# Substitutions in a nanobody designed against a dienelactone hydrolase domain protein

The target was a dienelactone hydrolase domain-containing protein from Bacillota.

Target sequence: MDNAIVFKCNSDTVIIVLHEIYGINNHIRKICEMLANGKNDVICPNLLLPSQSFSPEEEVIAYKNFIQNVGFSFAQQQVEKLSLKIRNDYKYRFIIGYSIGATLAWLCSQREGLYNGIVGFYGSRIRDYKDIVPKCPTLLFFPRKEEAFDINSLTQELSTKEDISIVQVNALHGFADPWSSNYCSEVSEETIRKTIDFINRQRQ

Starting nanobody, numbered sequentially along the chain: QLQLVESGGGLVQAGGSLRLSCTASGSGTYMGWFRQGPGKEREFVAYIRVSSGSTYYADSVKGRFTISRDNAKNTLYLQMNSLKSEDTAVYYCAAFFGGGSGIFVWGKGTRVTVSS

The two are predicted to dock like this:
């Protein structure tokens, strides 16, 4: 609620959007508005402490701030607390996360009965939580290459788990963000379409 | 494997200047300096984006410290002017690999002591 994005249109579906290290920025506002589109309720909690946003030039301090002042464990608890609070207000609940938000979506997927599906975009820190067993349909988009680790090894290991769809794209981390230097409009449009198809499939 | 070696630390009087160097076997997306004072958390000082040369500074050092990089030598510098006792710390060279990887590579550190 406080400092969150909230779109309400009396939908039976809520989409929880989880932001990147930068907080709620133009990319996140645009994706929330597009997902709402008069069809879905959308909530993006502000996961940063203190509540703030960072510019692209502030990448280093934004990342340090998340790791030192928030962390995945605390952020996961906040997302799950929100989800439990609204659980009975909706027939369908989804998470869509970007970067650290994708790793959070992955962590949340282990909660049985809470989400109808999760979608993660370039969740590189999923590599630290490979033992998670998802309890809902899971769609993950990964770039072709990551500098810090072997993305192919990660995707091979994740592919052995049930209910996981992995799509590796010919693009770089941040490809879905129009304000990123790594933005790729063709890949962004394709992955958004696959996301919408995934959500529609889970509601049938 | 990226290697970072700092040098140039030492004892200096308040108001004085000191220049730190960091020789590196390569670079990250960003190269920068952090510091850790006695009993404190490691804190951000300055960084430079390798591709563009754009710089960013902590408020506590703006106007007094200048970060720069010699691309040909893979050497990072921190020019520290108008030093204060509060600048006393171990200074660490760091490489940060952005794009969501979130990896810091740290040097061993070099000690700066500012005396009155």
């Amino acid at each position: 609620m406080d400092n969150a994005i909230v779109f309400k249109c009396n939908s039976d579906t809520v989409i929880i959007v989880l932001h990147e290290i930068y907080g709620i920025n133009n990319h996140i506002r645009k994706i929330c508005e597009m997902l709402a589109n008069g069809k879905n309720d959308v909530i993006c909690p502000n996961l940063l402490l203190p509540s703030q946003s960072f510019s692209p030039e502030e990448e280093v301090i934004a990342y340090k701030n998340f790791i030192q002042n928030v962390g995945f464990s605390f952020a996961q608890q906040q997302v799950e607390k929100l989800s439990l609070k609204i659980r009975n207000d909706y027939k369908y609940r989804f998470i869509i996360g970007y970067s650290i938000g994708a790793t959070l979506a992955w962590l949340c997927s282990q909660r049985e009965g809470l989400y109808n599906g999760i979608v993660g975009f370039y969740g590189s820190r999923i590599r630290d939580y490979k033992d998670i067993v998802p309890k809902c349909p899971t769609l993950l988009f990964f770039p072709r290459k990551e500098e810090a680790f072997d993305i192919n090894s990660l995707t091979q290991e994740l592919s052995t788990k049930e209910d996981i769809s992995i799509v590796q794209v010919n693009a770089l981390h941040g490809f879905a963000d129009p304000w990123s230097s790594n933005y790729c409009s063709e890949v962004s449009e394709e992955t958004i379409r696959k996301t919408i198809d995934f959500i529609n499939r889970q509601r049938q | 494997q990226l290697q970072l070696v700092e040098s140039g630390g030492g004892l200096v009087q308040a108001g004085g200047s000191l220049r730190l160097s960091c020789t590196a076997s390569g670079s990250g997306t960003y190269m920068g300096w952090f510091r850790q004072g006695p009993g404190k958390e490691r804190e951000f000082v300055a960084y430079i984006r390798v591709s563009s040369g754009s710089t960013y500074y902590a408020d506590s050092v703006k106007g007094r410290f200048t970060i720069s990089r010699d691309n040909a030598k893979n050497t990072l510098y921190l020019q520290m002017n108008s030093l204060k006792s509060e600048d006393t710390a171990v200074y660490y060279c760091a490489a940060f690999f952005g794009g969501g990887s979130g990896i810091f590579v740290w040097g061993k550190g070099t000690r700066v002591t500012v005396s009155s």

All structures and effects described here were computed, and binding was never measured.

## G100→Q

The substitution G100→Q was predicted to be harmless but brought no gain. Binder G100 had hydrogen-bonded to target S124 through its backbone. Glutamine kept that bond and added others to target E20, I21, E59 and S99, but binder G102 lost its backbone bonds to target Y63 and R125. Gains and losses may have cancelled, and the starting design remained the current lead.

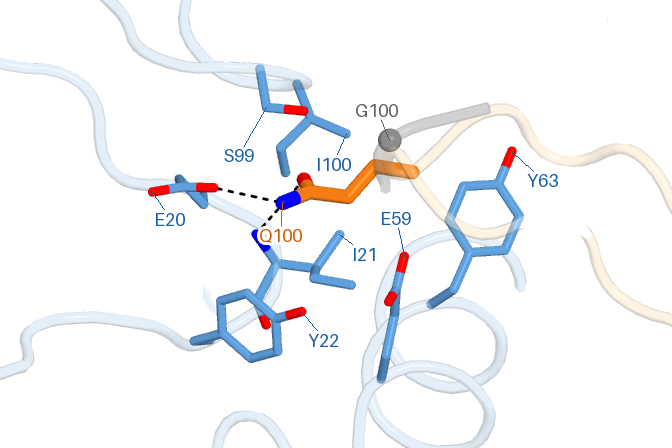
G100→Q, with the old side chain in gray, the new one in orange and target residues, including E20, I21 and S99, in blue. In every panel, a dashed line is a polar contact in that particular model; a bond that most other predictions lack is treated as absent in the text.

## G99→Q

With G99→Q, the nanobody was predicted to bind more tightly. Glycine had offered only backbone hydrogen bonds, to target E59 and H173. Glutamine retained the first, lay against target I21, E59, Y63 and H173, and hydrogen-bonded to target Y22 and S99. Its side chain probably filled unused space while bringing an amide to two hydroxyl groups. This variant became the current lead.

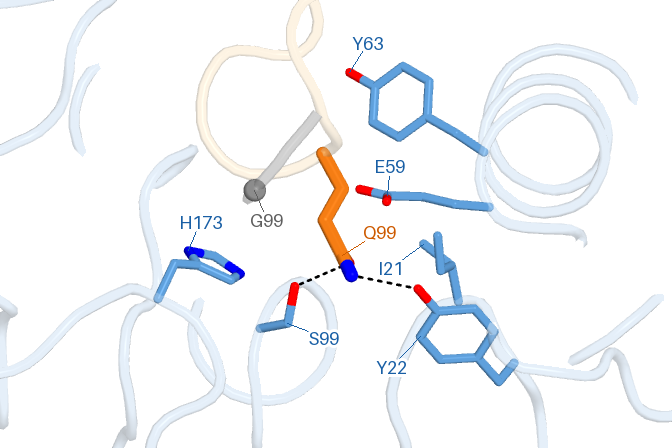
G99→Q among target I21, Y22, E59, Y63, S99 and H173, with the old binder laid onto the new pose.

## Q99→I/G102→Q/I103→M

Together, Q99→I/G102→Q/I103→M were predicted to weaken binding greatly. Isoleucine has no amide, and of the contacts made by binder Q99 only the backbone bond to target E59 survived. Binder Q102 gained backbone bonds to target Y63 and R125, while M103 gave up its predecessor's contact with target A148. The loss at position 99 was a plausible cause, though it was not isolated.

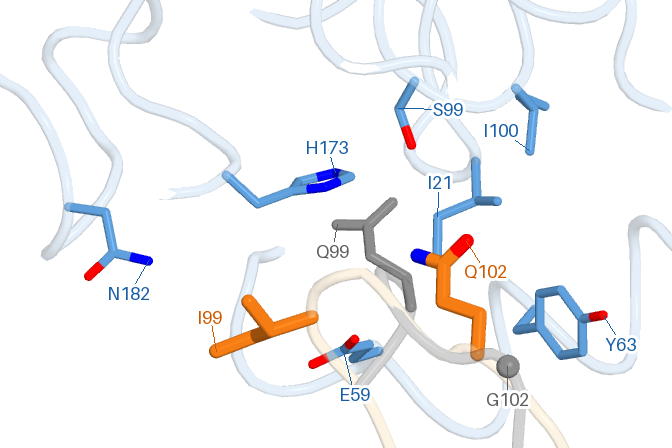
Q99→I and G102→Q, with target residues including I21, E59, Y63 and S99.

## Y56→P

Y56→P was predicted to be harmful. The binder's tyrosine had hydrogen-bonded to target E58 and rested against both E58 and I61, whereas proline only grazed target E57. In this background, nothing appeared to compensate for the missing ring and hydroxyl.

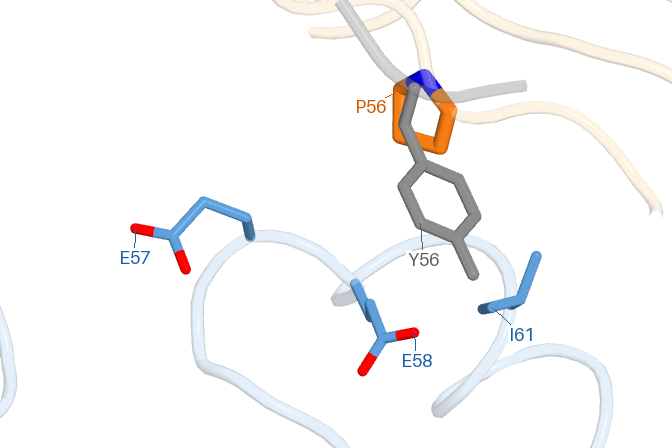
Y56→P beside target E57, E58 and I61.

## Y30→I/Y47→W/S101→F

The variant Y30→I/Y47→W/S101→F was expected to be a much weaker binder. In the current lead, binder Y30 hydrogen-bonded to target E59, Y47 to the backbone of target E57, and the S101 backbone to target R127. The variant could not be placed reliably on the target, so the effect of losing hydroxyls could not be separated from that of adding bulk.

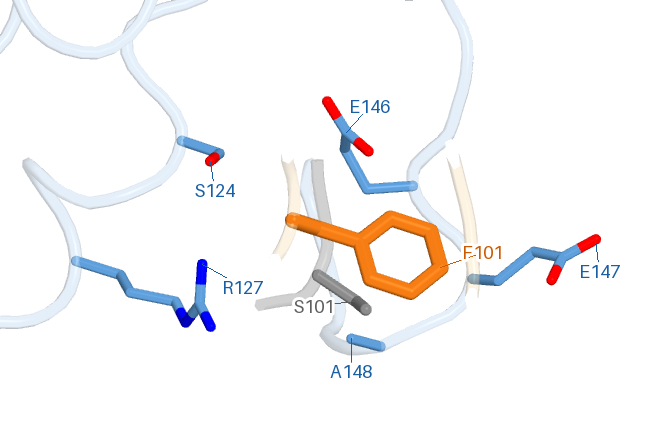
S101→F laid onto the earlier design's pose, near target S124, R127, E146 and A148.

## G100→N

G100→N was predicted to strengthen binding. In place of glycine's backbone bond to target S124, asparagine made one to target R127, hydrogen-bonded to target E146 and H173, and lay against that histidine. Binder Q99 gained a further bond to target E59 but lost contact with H173, and binder S101 let go of target R127 and A148. A short amide that both donates and accepts hydrogen bonds seemed well suited to this polar patch. N100 was carried forward with Q99.

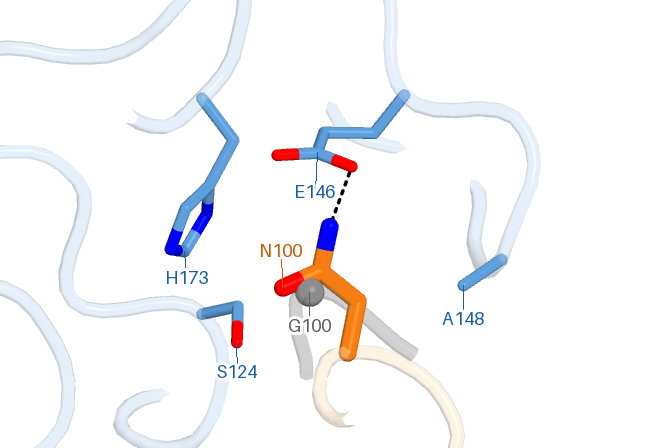
G100→N among target S124, E146, A148 and H173.

## Y47→N/N100→Q/S101→K

The combination Y47→N/N100→Q/S101→K was predicted to be tolerated, with no clear change. Binder Q100 still touched target H173 but lacked the hydrogen bonds to it and to E146. Binder N47 kept contact with target V60 while losing the bond to E57, and binder K101 reached target A148. Binder F34 and F44 also met target V60, and binder E41 bonded to target Q68. These additions may have offset the lost bonds, and the current lead was unchanged.

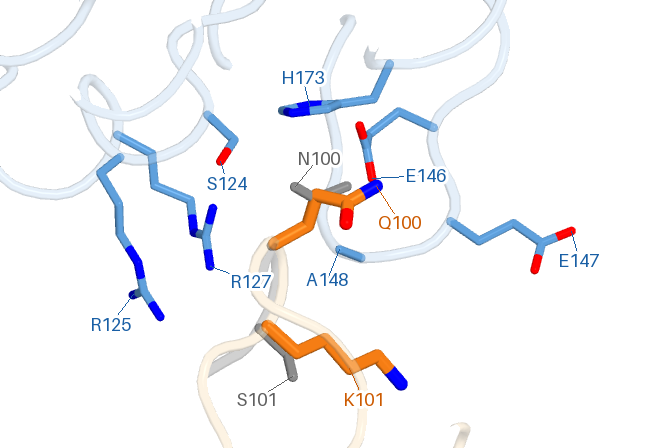
N100→Q and S101→K, with target residues including R125, R127, E146, A148 and H173.

## G98→P

G98→P was predicted to be severely damaging. Binder G98 had only brushed target E59, so lost contacts did little to explain why no dependable complex emerged. Proline restricts the backbone and may have prevented the loop shape that positioned binder Q99 and N100.

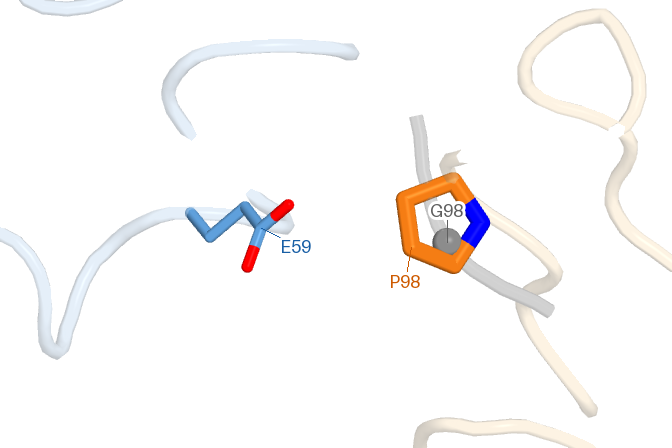
G98→P beside target E59.

## Y30→F/F96→R/G102→L

Much weaker binding was predicted for Y30→F/F96→R/G102→L. These substitutions removed the binder hydroxyl that bonded to target E59, put a charge where binder F96 had covered target V60 and Y63, and enlarged a glycine close to target Y63 and R125. Any of them could have contributed, and the variant's position on the target was too uncertain to show new contacts.

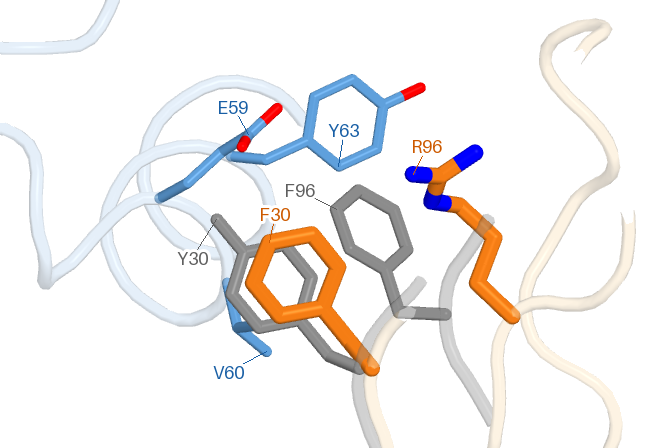
F96→R and Y30→F laid onto the earlier design's pose, near target E59, V60 and Y63.

## G28→A

G28→A was predicted to be harmless. Neither glycine nor alanine made a lasting contact with the target, which probably explained why the extra methyl group mattered so little. It was not carried forward.

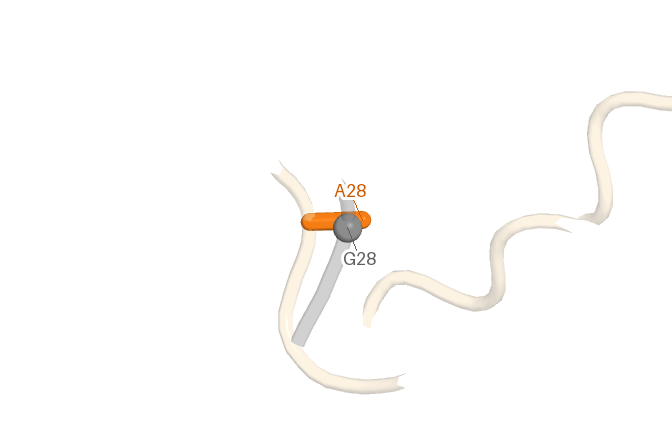
G28→A, with no target residue close enough to be drawn.

## N100→L/S101→G/F104→I

N100→L/S101→G/F104→I was predicted to be very harmful. Leucine could not reproduce the side-chain bonds from binder N100 to target E146 and H173. Glycine may have loosened the backbone where binder S101 bonded to target R125, and isoleucine replaced a ring that had lain across target V60, Y63 and K64. No trustworthy binding arrangement was found, and the individual effects remained unresolved.

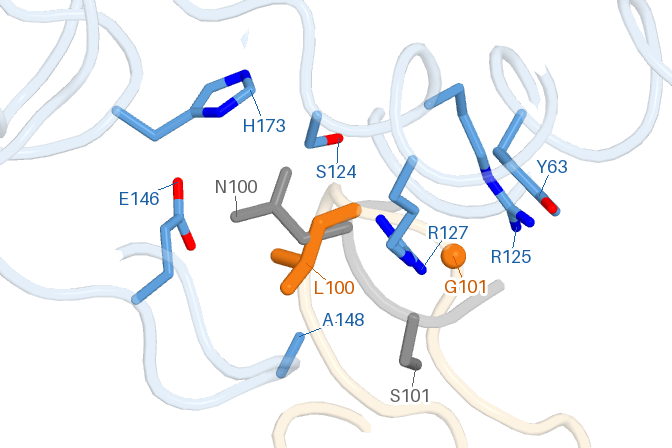
N100→L and S101→G laid onto the earlier design's pose, near target R125, R127, E146 and H173.

## Y30→H/Y56→K/N100→D

The nanobody carrying Y30→H/Y56→K/N100→D was predicted to bind far more weakly. It lost the tyrosines that bonded to target E59 and E58, and gained a negative charge at the position facing target E146. Repulsion there was plausible, but with simultaneous changes and no reliable model of the complex it remained a conjecture.

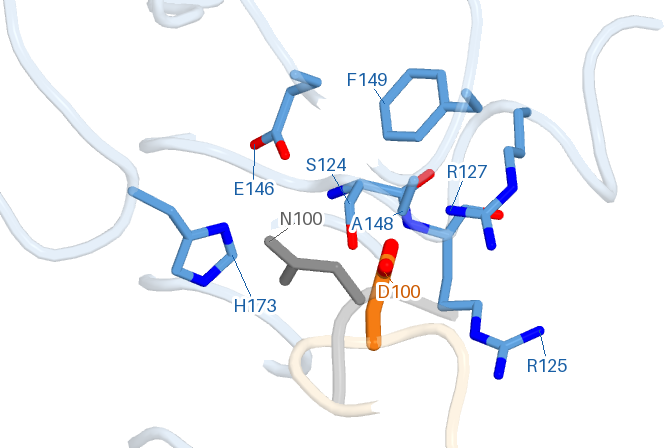
N100→D laid onto the earlier design's pose, near target R125, R127, E146 and H173.

## G102→W

On its own, G102→W was predicted to weaken binding sharply. Binder G102 had sat at the edge of contact with target Y63 and R125, and the tryptophan variant had no well-defined placement. The large indole may have lacked room, or the loop may have needed glycine's backbone freedom.

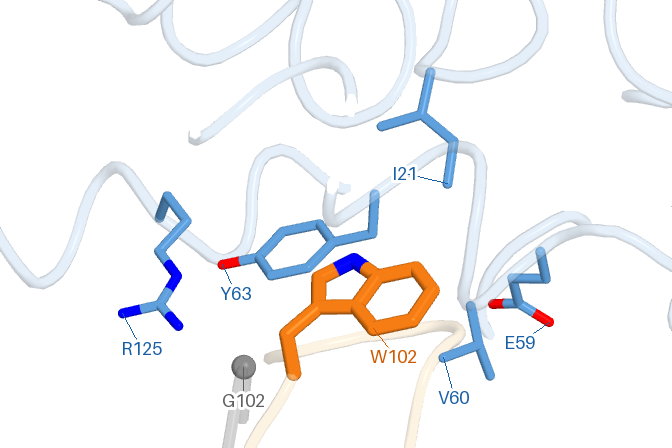
G102→W among target I21, E59, V60, Y63 and R125.

## Y47→N/Y56→P/S101→K

Y47→N/Y56→P/S101→K was predicted to be advantageous. The tyrosines' hydrogen bonds to target E57 and E58 disappeared, but binder N47 still touched target V60, and binder P56 rested on target E58. Binder K101 kept the backbone bond to target R125 and added contact with A148. Binder F34 and F44 also reached target V60, and binder E41 met target Q68.

Y56→P alone had been predicted to be harmful in an earlier background, so its effect apparently depended on its surroundings. Similar framework contacts had arisen in the other variant containing N47 and K101, suggesting that this pair let the nanobody settle closer, although neither was tested alone. All three substitutions entered the current lead.

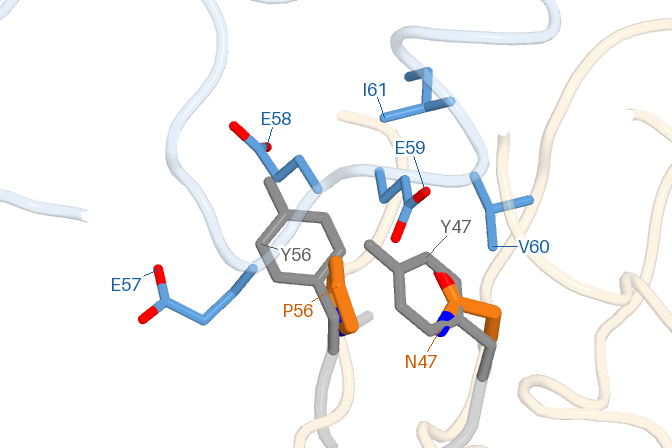
Y47→N and Y56→P beside target E57, E58, E59, V60 and I61.

## N100→G

The reversion N100→G was expected to give a weaker binder. Glycine preserved the backbone bond to target R127 but lost the hydrogen bonds to target E146 and H173, along with the close fit against the histidine. This supported a contribution from the asparagine side chain itself, which was retained.

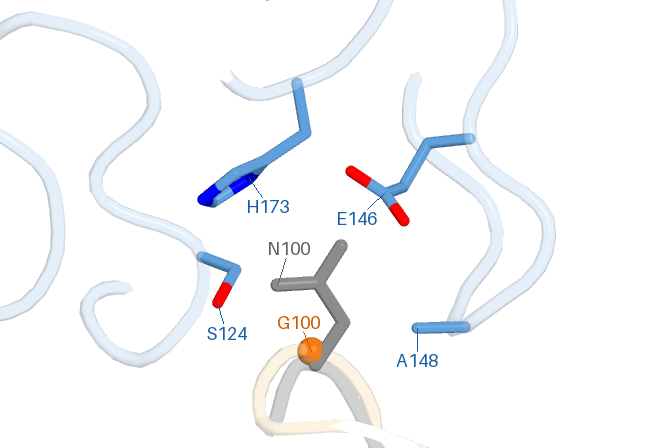
N100→G among target S124, E146, A148 and H173.

## G102→L

G102→L was predicted to be highly damaging. Glycine's slight contact with target Y63 and R125 gave way to a complex that could not be modelled with confidence. As with tryptophan, limited space or a need for glycine's flexibility was the likely reason.

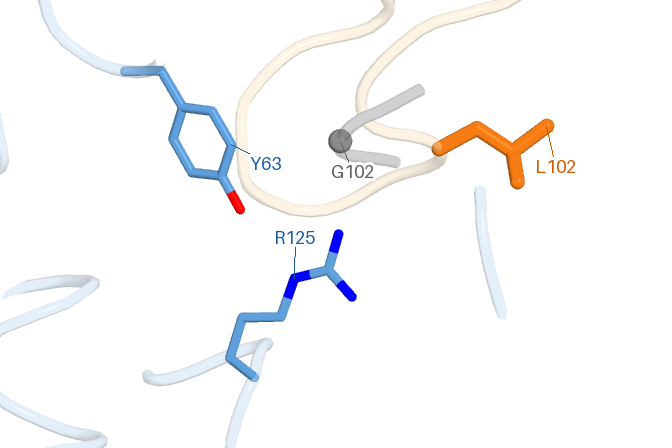
G102→L beside target Y63 and R125.

## R49→S/G98→Q/G102→A

Binding was predicted to be far weaker after R49→S/G98→Q/G102→A. Binder R49 and G98 had only skimmed target E59, as binder G102 had target Y63 and R125, so direct contacts offered little explanation. The variant found no convincing position, perhaps because replacing both glycines distorted the loop, though a role for the arginine could not be excluded.

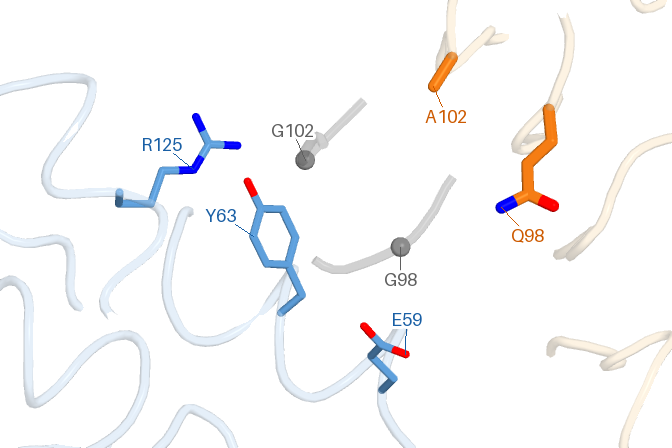
G102→A and G98→Q laid onto the earlier design's pose, near target E59, Y63 and R125.

## N47→H/Q99→M/N100→Q

N47→H/Q99→M/N100→Q was predicted to be strongly harmful. Histidine put a ring where binder N47 had touched target V60, and methionine lacked the amide with which binder Q99 bonded to target Y22, E59 and S99. The new contacts could not be established. Because glutamine at binder position 100 had been tolerated before, suspicion fell more on the other two changes.

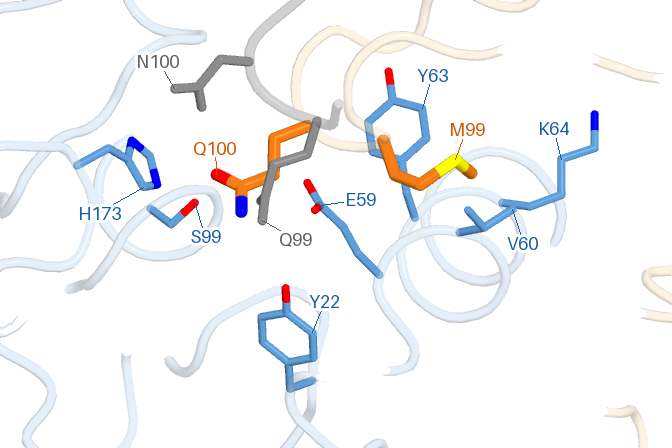
N100→Q and Q99→M laid onto the earlier design's pose, near target Y22, E59, Y63, S99 and H173.

## The final design and what the predictions favored

The best design carried Y47→N/Y56→P/G99→Q/G100→N/S101→K. Its interface was modelled with confidence, and it was predicted to bind much more tightly than the starting nanobody.

Final sequence: QLQLVESGGGLVQAGGSLRLSCTASGSGTYMGWFRQGPGKEREFVANIRVSSGSTPYADSVKGRFTISRDNAKNTLYLQMNSLKSEDTAVYYCAAFFGQNKGIFVWGKGTRVTVSS

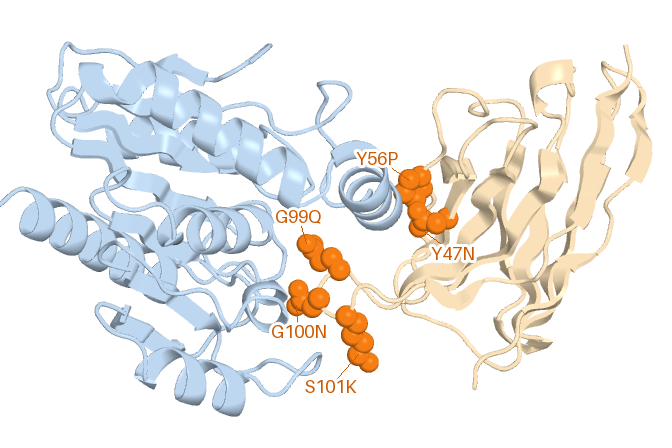
The final complex, with the target in pale blue, the binder in pale orange and side chains that differ from the start as orange spheres.

The predictions most clearly favored two neighboring amides in the binder's third variable loop, each helpful as a single substitution. Glutamine at 99 reached target Y22, E59 and S99, and asparagine at 100 bridged target E146 and H173. Around them, binder F34, F44, F96 and F104 provided an aromatic surface for the target helix bearing V60, I61, Y63 and K64, while binder Y30 bonded to target E59. The case for keeping these aromatics rested mainly on their contacts, since none was changed alone. Smaller residues at binder positions 47 and 56 were favored as a set with lysine at 101.

The predictions disfavored proline at binder position 98 and bulky residues at 102, making glycine the safer choice at both despite its scant contact with the target. Every combination that put a nonpolar side chain in place of binder Q99 or N100, or an acid at 100, was also expected to bind much more weakly.